# A minibinder on an ArsR-type domain from Terasakiella

The binder covers a largely nonpolar patch on an HTH arsR-type domain-containing protein from Terasakiella, where helical faces rich in small aliphatic residues meet acidic side chains and loops.

Target: MYINIMKYAIETFSALSDPIRLRCLSLLAVEGEVCICEFVYTLEEAQPKISRHMKSLKDAGLVQSRKEAQWMHFRISEHMSSWQEQAVGAAIVAMVDSEQSKEDAKRLKTMKNRPPR

Starting binder, 66 residues: MHPKKKLTGFDRIIAREILAILREALGIKDITLEEIEELFRTMTQEEVIEFLRRVLRAAREKRRAQ

Predicted structure:
Amino acid sequence: MYINIMKYAIETFSALSDPIRLRCLSLLAVEGEVCICEFVYTLEEAQPKISRHMKSLKDAGLVQSRKEAQWMHFRISEHMSSWQEQAVGAAIVAMVDSEQSKEDAKRLKTMKNRPPR
Amino acid sequence: MHPKKKLTGFDRIIAREILAILREALGIKDITLEEIEELFRTMTQEEVIEFLRRVLRAAREKRRAQ
């Protein structure tokens, strides 16, 4: 029982402790919803690597996914605990005004043929 | 003008962060969480984030002046 609570906390903070995942969270903050292809384009990382990072965030309960046609879309979870919301909020506050986050948001706006919303 | 949107968990997260900064760092105590959330109902997500950025920059400037 108590071991499971500590494990969830470790998973949450481990999920937040990665530059790729922090960039993904920042993009989700600005865009609301982002698909795998958009992360791949923006971050210039291989699709399997992006998929693994998004699975890590999803398994920690920080993002949720939906499939529409051939696209997998992600958004920040509506079902986080209060302490997880605070952790994600702090991560966004730390990242959102960074040069990296602003560059990523700008690059995504240049993408052609983005999936429909 | 956007029609009023349904607030998301994200909007509530950011509203709480903005409120905390306004009250604790900037000394602005006459605003409520509900007022911030009401503003968000007519804002795009990009506008919400830009509001957070402006508040963060104001807090940093106040710390520097101290």

The binder's first helix runs past target E78, E85, G89, I92 and V93, while its third reaches from target L28 and A29 to V96 and D97. All structures and binding effects described here are computed, with no laboratory measurement behind them. Each mutant is made from the best design so far and compared with it.

## E to D at position 17

Binder E17 rests on target G89 and V93. With D in its place, predicted affinity increases, and the mutation is kept. D17 touches the same residues, while binder R12 gains a salt bridge to target E85 and some nonpolar contacts elsewhere lapse. A shorter side chain probably fits better against this close-lying helix.

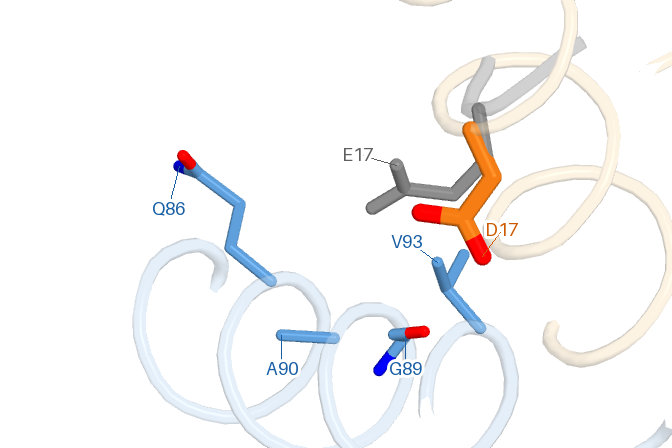
E to D at binder position 17, with the old side chain gray, the new one orange, and target Q86, G89, A90 and V93 blue. These views use one predicted model apiece and draw its polar contacts as dashes; the text goes by what most predictions agree on, which may be fewer bonds.

## I to A at position 14

Binder I14 packs against target I92. Alanine brings a large decrease in predicted affinity, and the mutant cannot be placed on the target with confidence. A methyl group is probably too small to replace the lost hydrophobic packing.

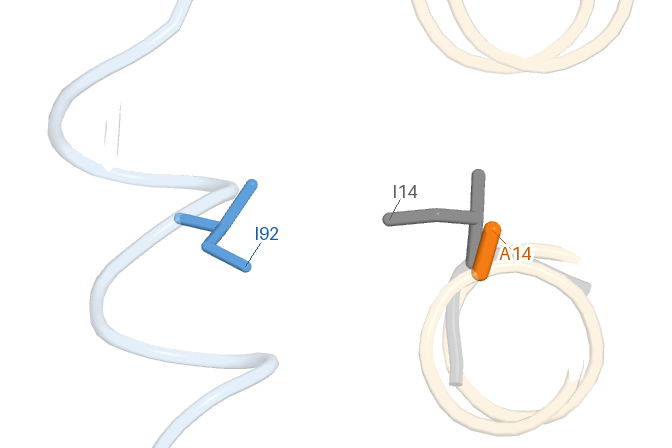
I to A at binder position 14, beside target I92.

## D to N at position 17

Binder D17 contacts target G89 and V93. Predicted affinity is essentially unchanged by the amide, and D stays. N17 retains only the V93 contact. Because the two residues are similar in size, the result suggests that charge matters little here.

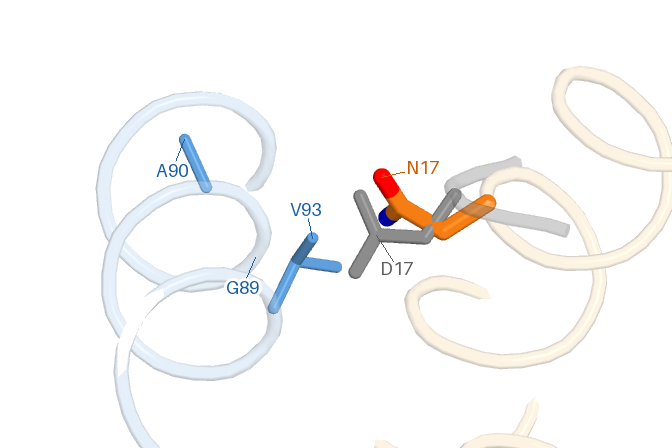
D to N at binder position 17, with target G89, A90 and V93.

## I to L at position 13

Binder I13 lies against target E85. Predicted affinity decreases with leucine, although L13 also reaches target V88 and G89. The contacts do not explain the loss.

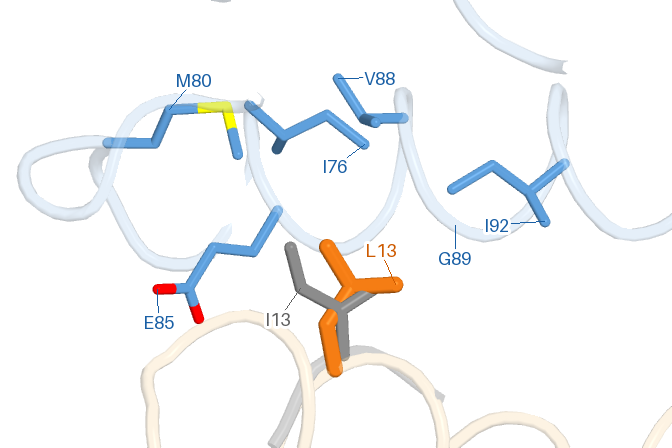
I to L at binder position 13, among target I76, M80, E85, V88, G89 and I92.

## L to F at position 52

Binder L52 packs against target V96. For the phenylalanine mutant, predicted affinity decreases sharply, and no reliable bound arrangement emerges. The rigid ring may be too bulky for the space leucine occupies.

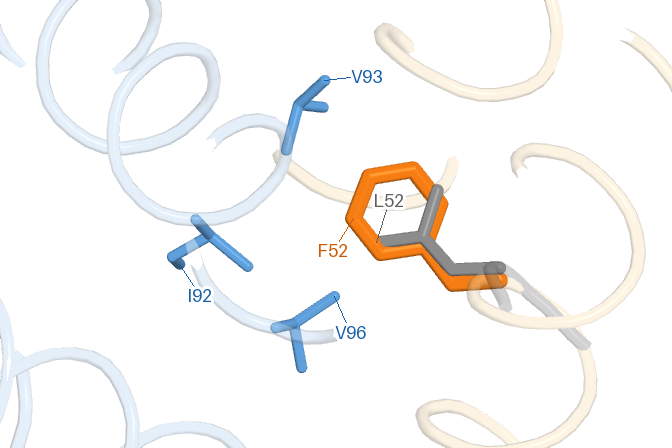
L to F at binder position 52, with the mutant laid onto the earlier design's pose near target I92, V93 and V96.

## T to D at position 8

Binder T8, in a loop, only grazes target E78. Aspartate decreases predicted affinity and makes no lasting contact with the target. Repulsion from the nearby E78 carboxylate is a plausible cause.

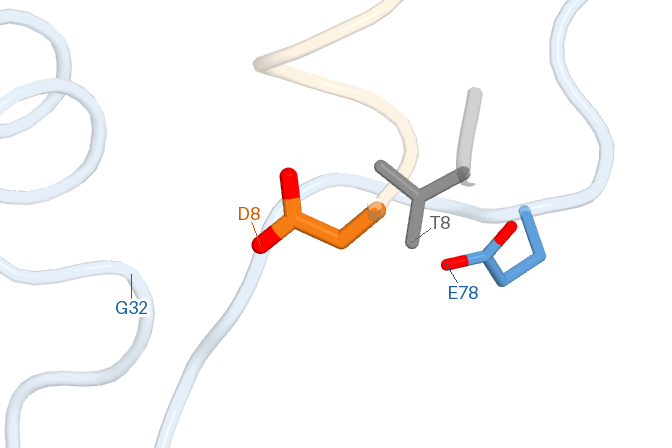
T to D at binder position 8, near target G32 and E78.

## G to T at position 9 and L to I at position 56

Binder G9 hydrogen-bonds through its backbone to target E78, and binder L56 brushes target V93 and V96. Together the mutations give a large increase in predicted affinity, and both are carried forward.

T9 keeps the backbone bond, adds side-chain hydrogen bonding to E78, and packs against target E78 and E85. I56 settles onto V93, as does binder I21, while binder R12 loses its salt bridge. A hydroxyl suits the acidic loop and a branched hydrocarbon suits the valine, but neither mutation is tested alone, so the credit cannot be divided.

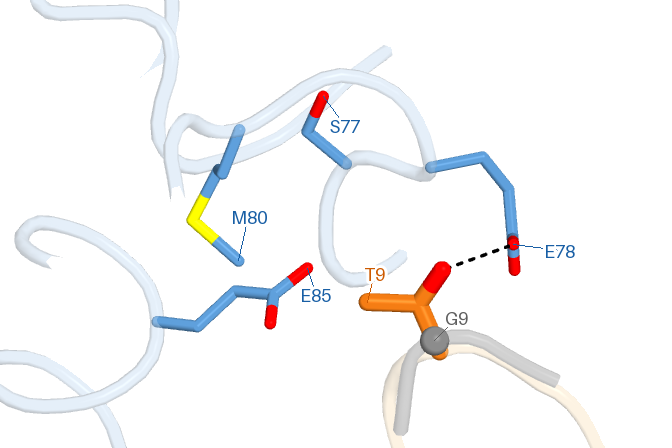
G to T at binder position 9, with target S77, E78, M80 and E85.

## R to Y at position 53

Binder R53 hydrogen-bonds to the backbone of target V96 and packs against V96 and D97. Predicted affinity decreases steeply with tyrosine. Y53 preserves these contacts, but binder I21, I49 and R57 lose packing on target V93, V30 and D97, respectively. The ring may displace its neighbors, and it also removes a positive charge beside D97.

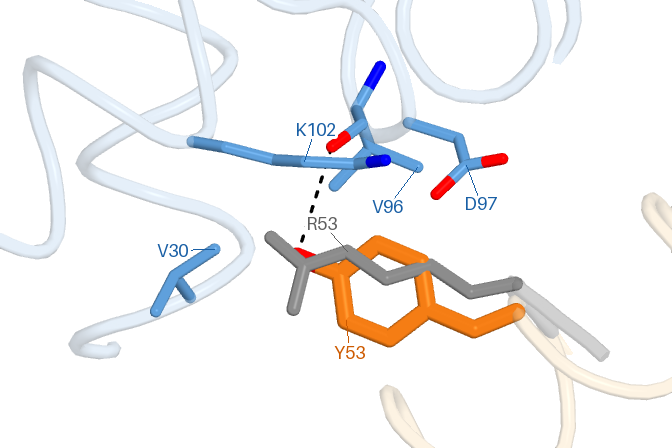
R to Y at binder position 53, with target V30, V96, D97 and K102.

## R to Y at position 57

Binder R57 packs against target D97 and forms a salt bridge with it, despite the like charge of target K102 nearby. Here tyrosine causes a large decrease in predicted affinity. Y57 has no stable partner on the target, which suggests that pairing with D97 outweighs any repulsion from K102.

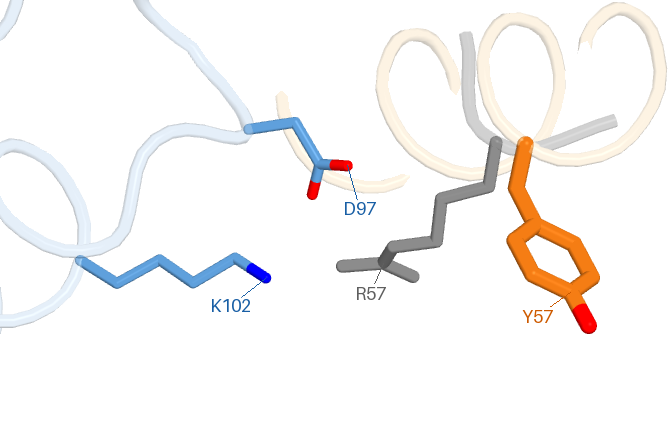
R to Y at binder position 57, near target D97 and K102.

## R to K at position 60

Binder R60 also forms a salt bridge with target D97. Lysine leaves predicted affinity about level, and R is retained. K60 makes the same bridge, so either positive group appears to serve.

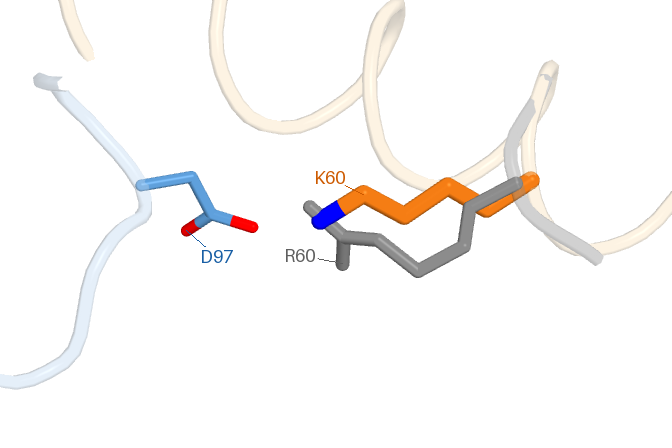
R to K at binder position 60, beside target D97.

## D to Y at position 17

Binder D17 sits over target G89 and V93. With tyrosine, predicted affinity decreases greatly. Y17 adds packing on target A90 and hydrogen bonds to the backbone of Q86 and A90, but binder I14 and I21 lose contact with target I92 and V93. The ring probably props the helices apart, consistent with the shorter D and N faring best here.

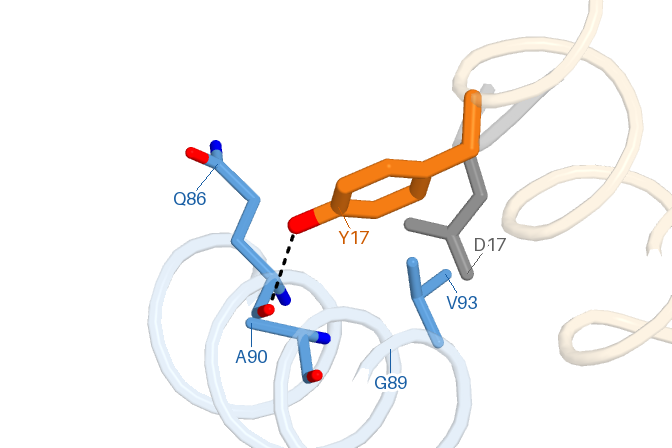
D to Y at binder position 17, with target Q86, G89, A90 and V93.

## I to L at position 13, alongside T9 and I56

Binder I13 still packs against target E85 in the best design so far. Leucine again decreases predicted affinity. This time it only skims target I76, M80, E85, G89 and I92. Losses in both backgrounds suggest that isoleucine's shape, branched close to the backbone, fits this site better.

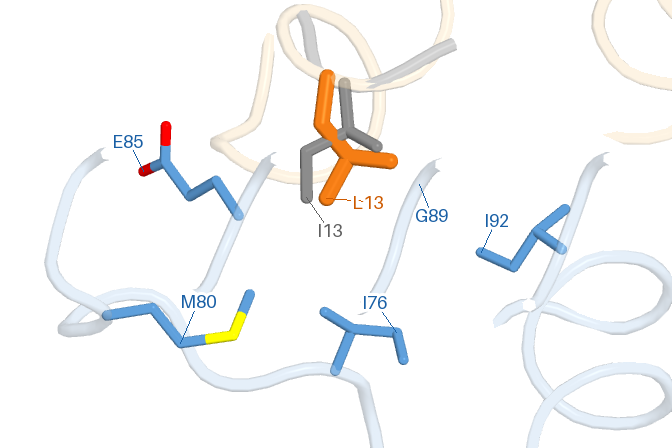
I to L at binder position 13, among target I76, M80, E85, G89 and I92.

## Q to M at position 45

Binder Q45 hydrogen-bonds to the backbone of target A29. A large decrease in predicted affinity follows the change to methionine. M45 merely packs against target G32. Its side chain cannot donate a hydrogen bond, which likely leaves the A29 carbonyl without a partner.

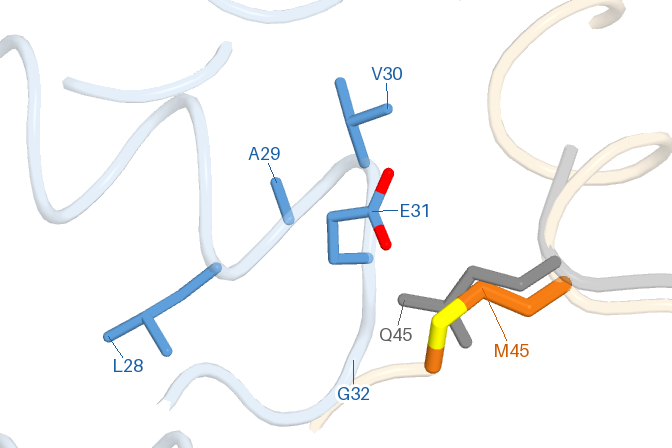
Q to M at binder position 45, with target L28, A29, V30, E31 and G32.

## Q to R at position 45

The same binder glutamine, bonded to the backbone of target A29, now becomes arginine. Predicted affinity increases, and the mutation is kept. R45 hydrogen-bonds to the backbone of target L28 and A29 and packs against E31 and G32, while binder R12 regains its bridge to target E85. The guanidinium group probably suits the carbonyls exposed at this helix end.

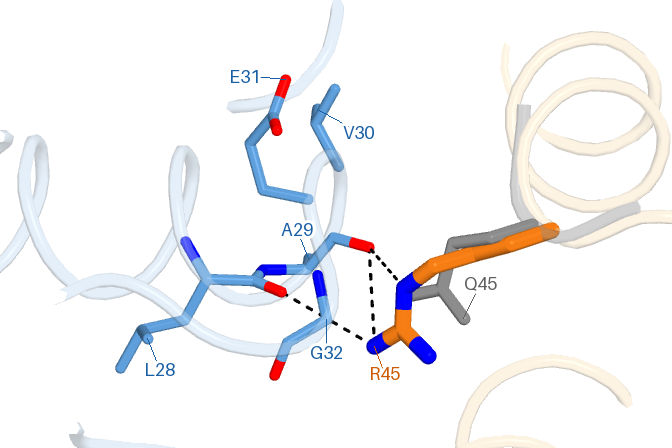
Q to R at binder position 45, with target L28, A29, V30, E31 and G32.

## T to H at position 9 and R to E at position 57

Binder T9 hydrogen-bonds to target E78 and packs against E78 and E85, while binder R57 pairs with target D97. The double mutant shows a decrease in predicted affinity. H9 keeps the packing but trades the bonds to E78 for hydrogen bonding to E85. E57 finds no steady partner and brings negative charge toward D97. Either change, or both, could be responsible.

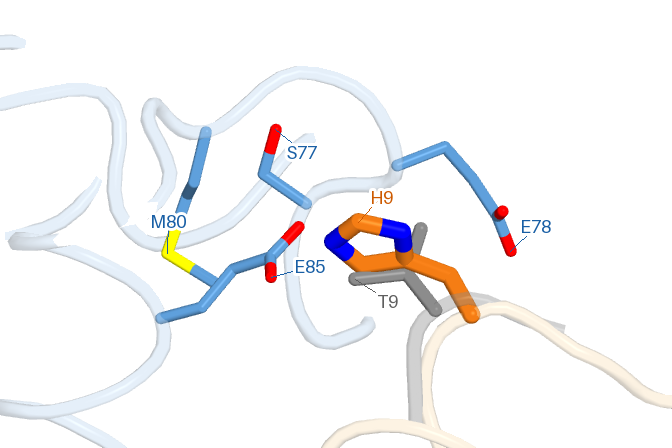
T to H at binder position 9, with target S77, E78, M80 and E85.

## I to T at position 21

Binder I21 packs against target V93. Predicted affinity decreases when threonine replaces it. T21 no longer holds contact with the target, probably because it is shorter and more polar.

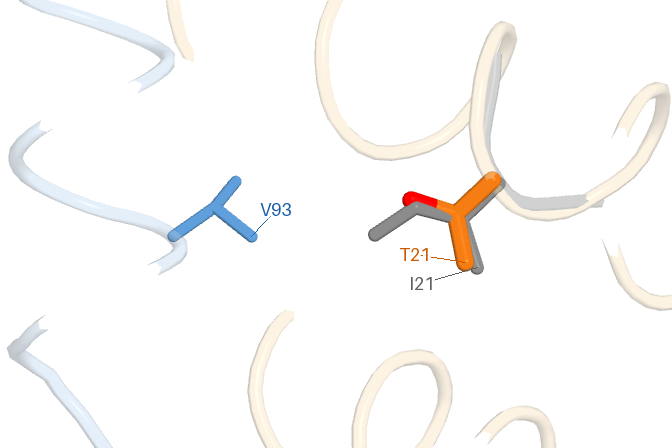
I to T at binder position 21, beside target V93.

## What this target wants from a binder

The best design overall carries T9, D17, R45 and I56. Its modelled interface is confident, and its predicted affinity is far above that of the starting binder.

Final binder: MHPKKKLTTFDRIIARDILAILREALGIKDITLEEIEELFRTMTREEVIEFLRRVIRAAREKRRAQ

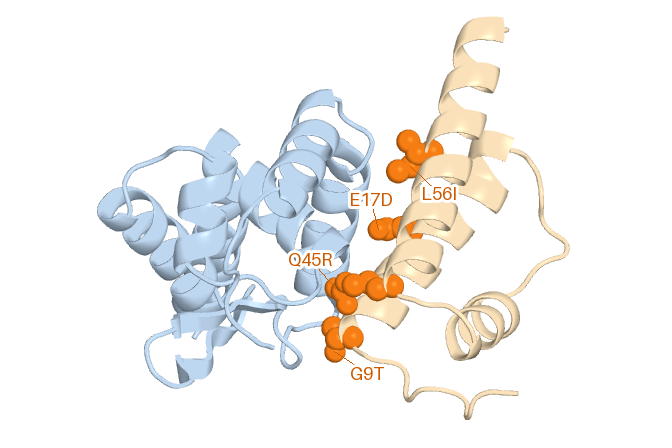
The final complex, with the target pale blue, the binder pale orange, and side chains that differ from the start as orange spheres.

At the center, the predictions favor aliphatic side chains: binder I14 on target I92, I21 on V93 and L52 on V96. Isoleucine is preferred to leucine at binder position 13, and position 17 does best with a short side chain, D or N, over target G89 and V93.

At the edges, they favor hydrogen-bond donors and positive charge: binder R45 at the backbone of target L28 and A29, and R53, R57 and either R or K at position 60 around target D97. Binder T9 at target E78 and I56 on target V93 are supported as a pair.

The changes predicted to weaken binding, and so to avoid, are aromatic rings at binder positions 17, 52, 53 and 57, smaller residues at 14 and 21, methionine at 45, and aspartate at 8 near target E78.